# Antibody Fv variants against a bacterial 8-oxo-dGTP diphosphatase

Target, 8-oxo-dGTP diphosphatase: MVPVLAAIILNHDGSVLLAQRRPDKTNPLKWEFPGGKLKVKESPEYCLTREIEEELGLKIAVRQLFSAVNYSYPHENILLLAYFAELMTGSLRLSDHKEIRWVPIEKLVNYELSPADIPIVEKLVENFKGSYPSLFSL

Starting Fv: VH: QVQLVQSGAEMKKPGASVKVSCKASGYTFTDYLIHWVRQAPGQGLEWMGWINPDNGKTNYAQKFQDWVTMTRDTSINTAYMELRLRSDDTAVYYCARLIVFFFKPALGDWGQGTLVTVSS VL: DIQMTQSPSFLSASVGDRVTITCRASQGIKKYLAWYQQKPGKAPKLLIYAADTLHRGVPSRFGGSGSGTEFTLTISSLQPEDFATYYCQQLYSKSLTFGPGTKVEIK

Predicted structure:
Amino acid sequence: MVPVLAAIILNHDGSVLLAQRRPDKTNPLKWEFPGGKLKVKESPEYCLTREIEEELGLKIAVRQLFSAVNYSYPHENILLLAYFAELMTGSLRLSDHKEIRWVPIEKLVNYELSPADIPIVEKLVENFKGSYPSLFSL
Amino acid sequence: QVQLVQSGAEMKKPGASVKVSCKASGYTFTDYLIHWVRQAPGQGLEWMGWINPDNGKTNYAQKFQDWVTMTRDTSINTAYMELRLRSDDTAVYYCARLIVFFFKPALGDWGQGTLVTVSS
Amino acid sequence: DIQMTQSPSFLSASVGDRVTITCRASQGIKKYLAWYQQKPGKAPKLLIYAADTLHRGVPSRFGGSGSGTEFTLTISSLQPEDFATYYCQQLYSKSLTFGPGTKVEIK
């Protein structure tokens, strides 16, 4: 089982960053929370900080673990650990993804997500609806 | 950079209507509720209602239910508040964007306000 | 509708003073409360959301606390730019309501 980290990066208005996979990658053109595989002797926080800077040119502050997904692909099993993070600084620079979008939590369901990210989005939307049902026409 | 820019001041008589515009920039207009809040001279803030720009659904404060109409035009990222005026409706009218951060809401961005003066 | 009250309505203070403003809801609103600052002729500005969390860019001398029906805004060392009117707002129910405001003036 391979530990993989993902960052749920919040902008100041509460929107989260989705990144679209390149067409030449597995799960082509699917949307995901950005991140990467945990290296030997890396903390989760350092791993996410490093991966996000390398892939997107952004500096983030890693916050709490939100969700863990045990997902089986045909050729590997992953433990996907999704952490909340806050955007700090940086100029967006795409190296591994086709596109990014800042998306409010309730709109995440409108995107074709990588399979392992689907449970994370479902939990985010469930928590959002439970916290604030009276302001939105859900 | 998020910005809400409102139309200019209006002077009206009782029984007329006013339509205040609020043009949004720096974010995806259809992704956030727009609220309208008014403030009579020397008085506090009074919530009037909101519109969901994505689908046009509205929620009005009961006081305004028969008097206000909130609309939007998504092709120009603009929300509107139209009010059938009475003599006590002189106020500054604000639009504001609702934001939700870590599942908690607030009015995070505000327009500059539009003074509507009602005089006989 | 959930009625919101604030105390005091009016407060005179000097630069450097610690200021405390109280907001009360007519029924429980958990932590769904925001604080706004408004200067004359200007739009309100968000200070605090979720009762106790500073909005980005708000100075650390501002603090909020409370849950349920009673909430407090504190300014630990009043600065010249803090003379303004402060409003609480509940965002718990379908009909959002503001408190009546607390005006903070220079002594």

Numbering runs sequentially along each chain. Antibody residues are marked VH or VL, and unmarked residues belong to the target. All structures and binding outcomes here come from computational models, not measurements.

The site combines strand residues L10, F84 and E86, a loop carrying H12 and D13, and helical residues including I105, K107 and F128. In the starting Fv, CDR-H3 lays three consecutive phenylalanines across this surface, CDR-H1 and CDR-H2 bring aspartates to K107, and VL touches H12 and the stretch around Y132. This Fv is the first baseline, the best design so far against which a variant is compared.

## 1. VH F103I/VL S93A

VH F103I/VL S93A ranks worse and yields no reliable pose. In the baseline, VH F103 packs against F84, I105, N127 and F128, while VL S93 only grazes S134. Isoleucine may cover that largely hydrophobic patch less well than a ring, though the edits are not separated.

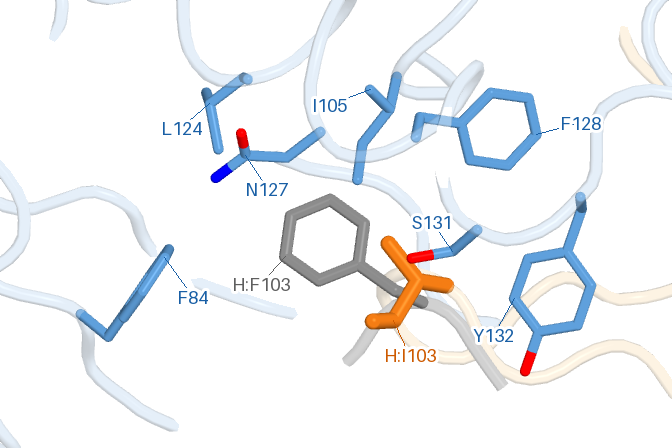
VH F103I near target F84, I105 and F128, with the old side chain gray, the new one orange and target residues blue. In every panel, a dashed line is a polar contact in that particular model; the text goes by what most predictions agree on, which may be fewer bonds.

## 2. VH D31Y/VL S93Q

Predicted affinity falls with VH D31Y/VL S93Q. VH D31 rests on P104 and forms a salt bridge with K107, which neutral tyrosine cannot replace. The complex is too uncertain to show what either new side chain does.

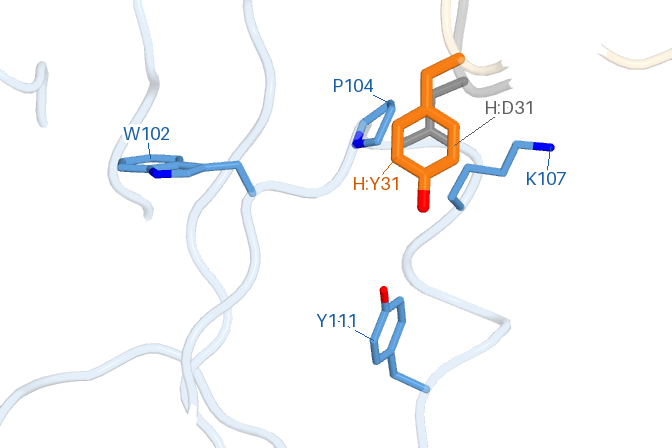
VH D31Y beside target W102, P104 and K107.

## 3. VH Y32W/I99F

VH Y32W/I99F is a poorer predicted binder, with no dependable binding mode. Both original residues pack on D13, and VH Y32 also hydrogen-bonds to it. Two larger side chains may crowd this loop.

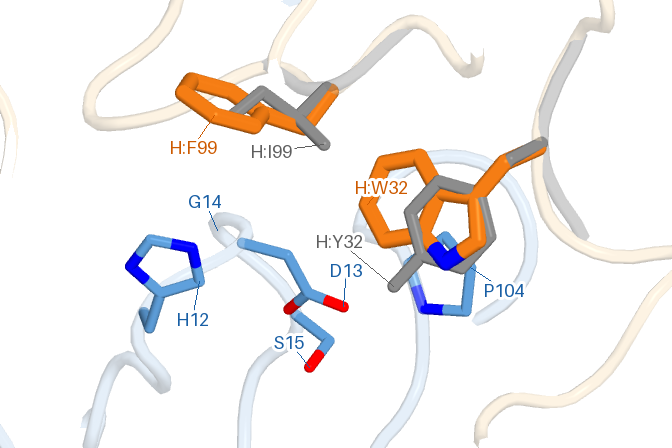
VH Y32W/I99F around target H12, D13 and S15.

## 4. VH V100P/F102Y

The VH V100P/F102Y variant ranks worse and cannot be placed with confidence. In the baseline, VH V100 touches F128, and VH F102 lies against L10, F84 and E86. Proline restricts the backbone and removes its NH, which could distort CDR-H3, but this pair does not reveal which edit is responsible.

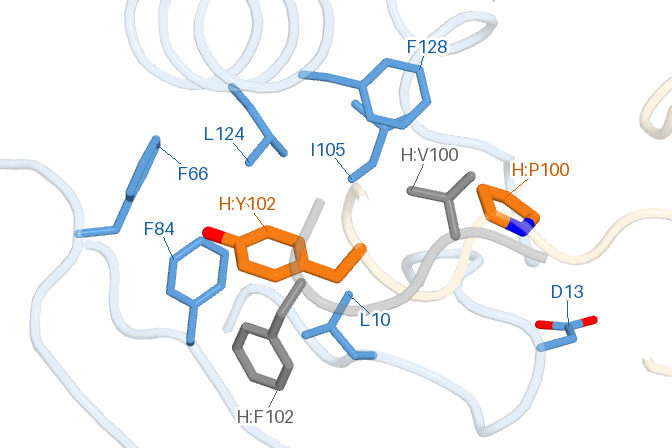
VH V100P/F102Y with target L10, F84 and F128.

## 5. VH F103Y

VH F103Y leaves predicted affinity about level, so the baseline stays. The ring keeps I105, N127 and F128, trades F84 for S131, and gains a hydrogen bond to the L124 backbone. Losses elsewhere may offset this: the VH T30 backbone bond to K107, VH Y32 packing on D13 and VH L33 packing on L135.

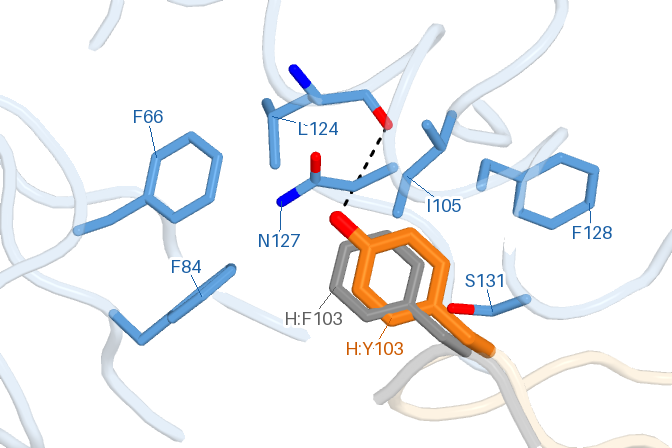
VH F103Y among target I105, L124, F128 and S131.

## 6. VH Y32T/VL R56Q

VH Y32T/VL R56Q is expected to be a weaker binder, and its pose is unresolved. Threonine probably falls short of D13, which VH Y32 reaches. Glutamine shortens and neutralizes VL R56, which packs on H12 and hydrogen-bonds to the L87 backbone. Either change could loosen the hold on this loop.

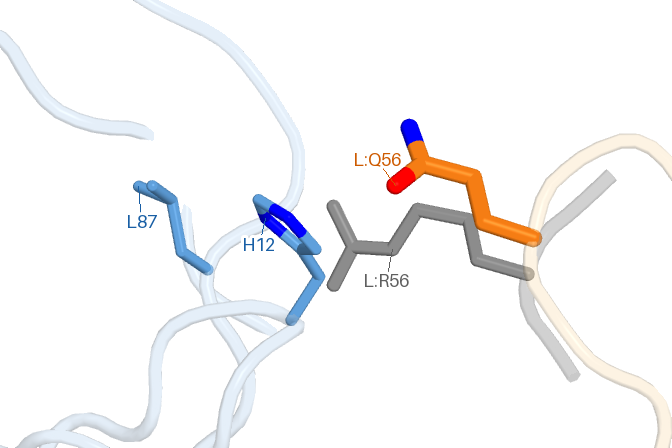
VL R56Q next to target H12 and L87.

## 7. VH I99N

On its own, VH I99N ranks worse, leaving no trustworthy complex. The isoleucine packs against D13. Although that partner is charged, a small polar replacement does not help, suggesting that the isoleucine's shape or its support of CDR-H3 matters.

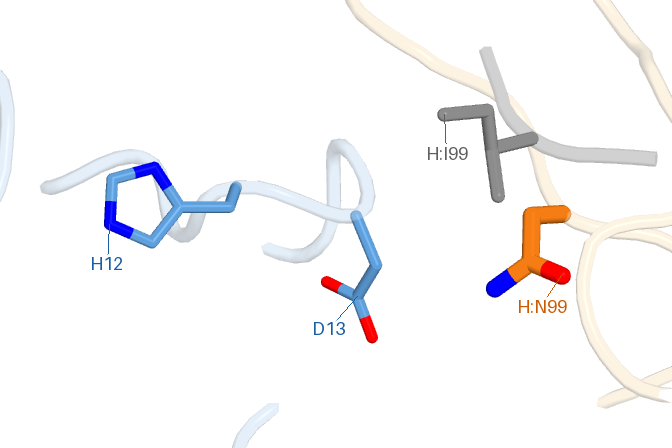
VH I99N beside target H12 and D13.

## 8. VH D31S

With VH D31S, predicted affinity falls and the model settles on no clear pose. Serine is small and polar but cannot make the aspartate's salt bridge to K107. Both this and the earlier tyrosine replacement are consistent with a need for negative charge here.

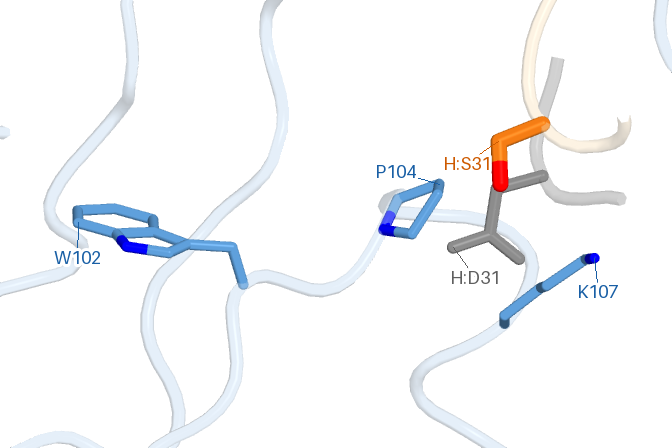
VH D31S near target P104 and K107.

## 9. VH F102Y/VL K94I

VH F102Y/VL K94I ranks better and becomes the baseline. VH Y102 preserves the packing on L10, F84 and E86 and adds a hydrogen bond to E86, a good match for a hydrophobic surface edged by a carboxylate. VL I94 touches S134 as the lysine did. The new bond is a plausible, unisolated source of the gain, and the result casts suspicion on the proline in variant 4.

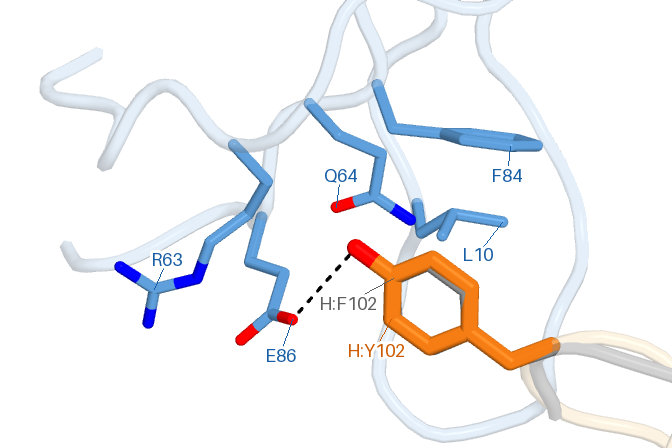
VH F102Y against target L10, F84 and E86.

## 10. VH P105I/VL L91F

VH P105I/VL L91F ranks about the same and is not kept. VH I105 still packs on Y132 and gains a backbone hydrogen bond to it, while VL F91 exchanges its backbone bond to Y132 for packing. VL Y32 stops packing on S131. The contacts seem to be redistributed without net benefit.

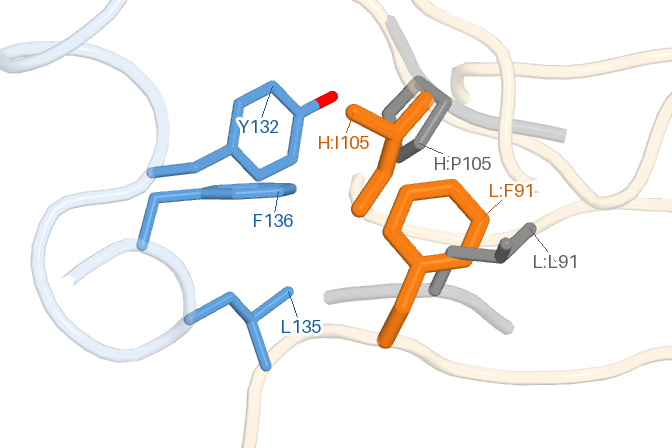
VH P105I/VL L91F around target Y132, L135 and F136.

## 11. VH Y32F/L33N

VH Y32F/L33N is a better predicted binder, and both edits carry forward. VH F32 keeps packing on D13 but loses the hydrogen bond. VH N33 gives up the leucine's contact with L135 and finds no steady partner, and VH W50 loses contact with L138. These losses do not explain the gain, but they suggest that the hydroxyl of VH Y32 is dispensable.

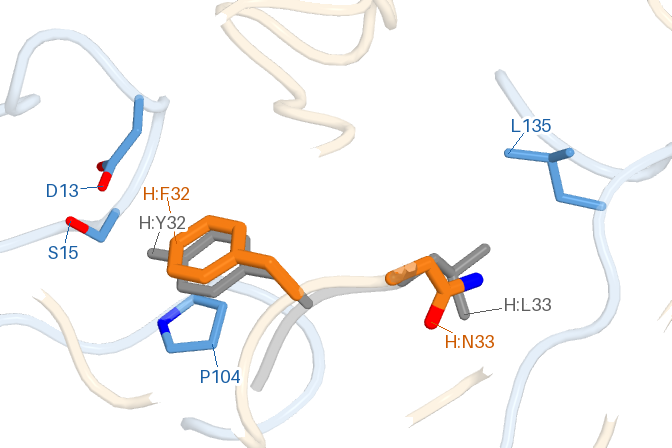
VH Y32F/L33N with target D13, P104 and L135.

## 12. VH W50L/V100K

Predicted affinity rises with VH W50L/V100K, the new baseline. VH K100 keeps F128 and loses Y132, while adding a salt bridge to E106 and a backbone-to-backbone hydrogen bond with D13. Lysine can pack with its aliphatic stem while its tip reaches an acid. VH L50 packs on L138, whereas the tryptophan only brushed F136. VH F101 also gains N11, and VL I94 gains L138. Neither edit can be credited alone.

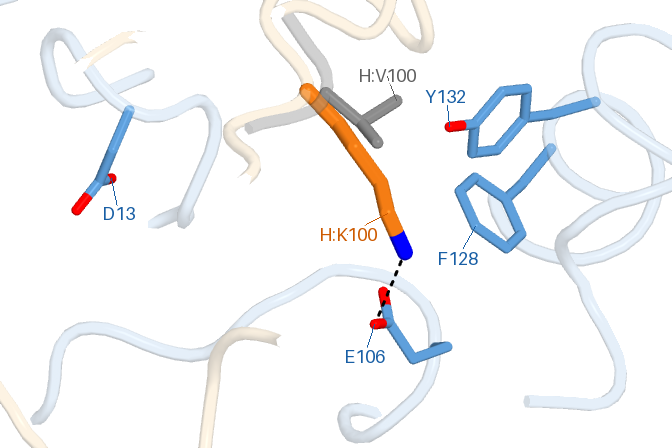
VH V100K among target D13, E106, F128 and Y132.

## 13. VH K100V/VL I94K

The double reversion VH K100V/VL I94K makes little difference to predicted affinity, and the baseline is unchanged. VH V100 returns to F128 and Y132 without the bonds to E106 and D13. VL K94 leaves L138 and only skims S134 and L135. Unless the two effects cancel, the E106 salt bridge contributes less than its appearance suggests.

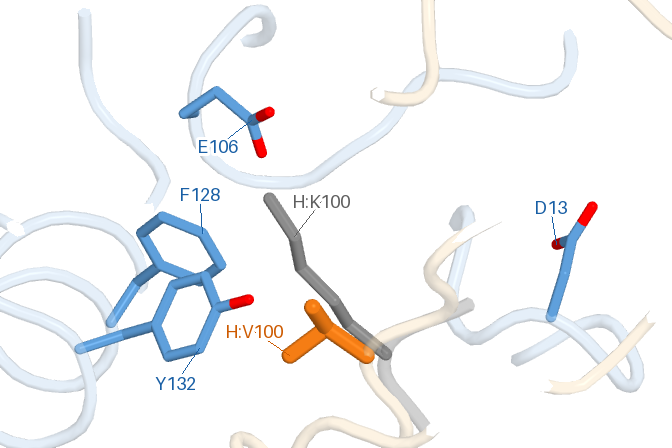
VH K100V with target D13, E106, F128 and Y132.

## 14. VH F101G

VH F101G ranks far worse, with no credible pose. The phenylalanine spans L10, N11, H12 and E86. Glycine removes that entire side chain and makes the backbone more flexible, so the ring probably serves as an anchor for CDR-H3.

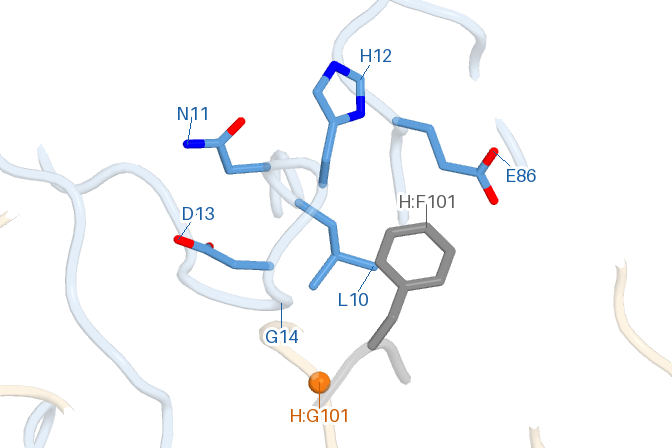
VH F101G laid onto the baseline's pose, near target L10, N11, H12 and E86.

## 15. VH F103Y

On the current baseline, VH F103Y is expected to be a stronger binder, and it is kept. The ring retains I105, N127 and F128, adds S131, and replaces packing on L124 with a hydrogen bond to its backbone. VH L50 loses L138, and VL R56 loses a hydrogen bond to H12. The tyrosine makes the same contacts as in variant 5, so its value appears to depend on the surrounding sequence. This time the VH T30 bond to K107 survives.

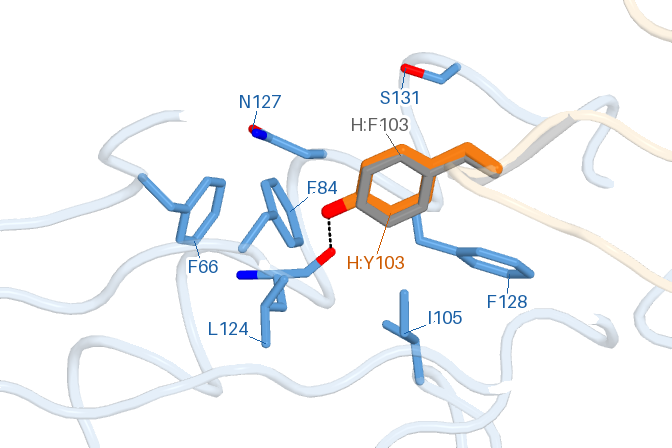
VH F103Y beside target I105, L124, N127 and F128.

## 16. VH Y103T/VL Y32F

VH Y103T/VL Y32F lowers predicted affinity. VH T103 packs on F128, S131 and L135 and hydrogen-bonds to S131, but loses I105, N127 and the L124 bond. VL F32 loses its bond to the S131 backbone and moves from P133 to Y132. Although VH K100 picks up L138, its bond to D13 disappears, as do the VH F101 contact with N11 and the VH Y102 bond to E86. The spread of losses suggests that CDR-H3 sits differently.

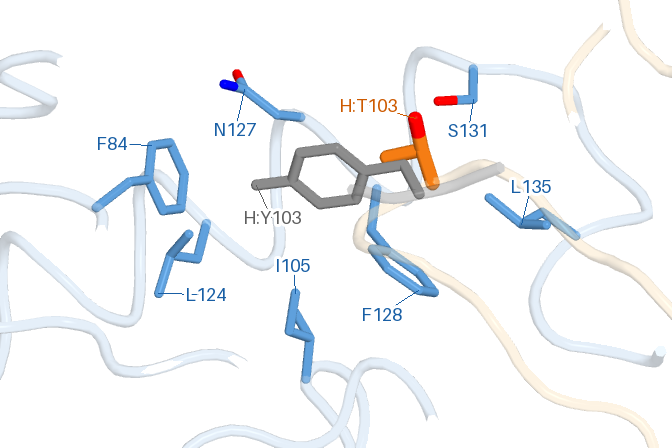
VH Y103T near target I105, F128, S131 and L135.

## 17. VH F32W/Y102W

VH F32W/Y102W is a far poorer predicted binder. VH W32 extends from D13 to S15 and P104. VH W102 keeps L10 and F84 and reaches I105, but loses E86 entirely. The K107 bonds from VH T30 and VH D31 vanish, along with VH K100 packing on F128. The bulkier rings probably displace their neighbors, though their separate effects are unknown.

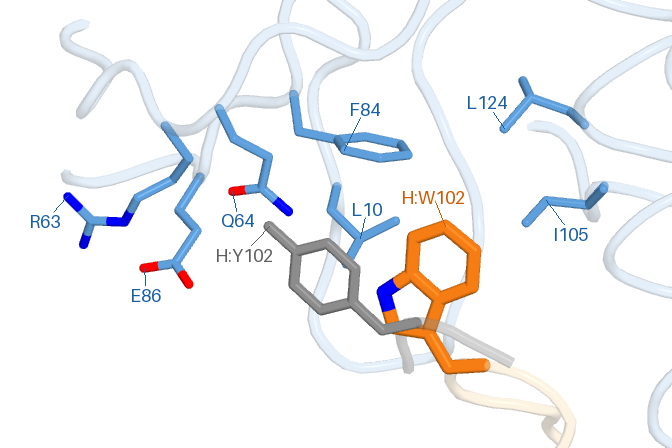
VH Y102W among target L10, F84, E86 and I105.

## Final design

Variant 15 is the best overall and ranks far better than the start, with a confidently predicted interface. It carries VH Y32F/L33N/W50L/V100K/F102Y/F103Y and VL K94I.

Final Fv: VH: QVQLVQSGAEMKKPGASVKVSCKASGYTFTDFNIHWVRQAPGQGLEWMGLINPDNGKTNYAQKFQDWVTMTRDTSINTAYMELRLRSDDTAVYYCARLIKFYYKPALGDWGQGTLVTVSS VL: DIQMTQSPSFLSASVGDRVTITCRASQGIKKYLAWYQQKPGKAPKLLIYAADTLHRGVPSRFGGSGSGTEFTLTISSLQPEDFATYYCQQLYSISLTFGPGTKVEIK

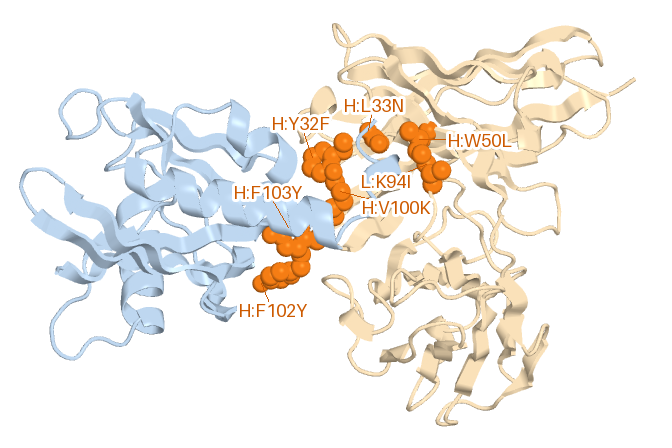
The final complex, with the target pale blue, the Fv pale orange and side chains that differ from the start as orange spheres.

## What the target wants

The predictions favor three aromatic residues in CDR-H3. VH F101 covers L10 through H12, VH Y102 packs on L10 and F84 while bonding to E86, and VH Y103 lies against I105 and F128 while bonding to the L124 backbone. Tyrosine appears useful where its hydroxyl finds an acceptor, although the benefit depends on context.

Around this core, the favored design pairs K107 with acidic VH D31 and VH D54, and D13 with basic VH R97 and hydrophobic VH F32 and VH I99. VL Y32 bonds to the S131 backbone, and VL R56 rests on H12. VH 100 accommodates lysine or valine against F128. VH N33, VH L50 and VL I94 make no steady final contacts, so their roles are uncertain.

The clearest changes to avoid, each tested alone, are removing the VH F101 ring, neutralizing VH D31 and replacing VH I99 with a small polar residue. Paired edits also argue, less firmly, against tryptophan at VH 32 or VH 102, threonine at VH 32, proline at VH 100 and smaller nonaromatic residues at VH 103.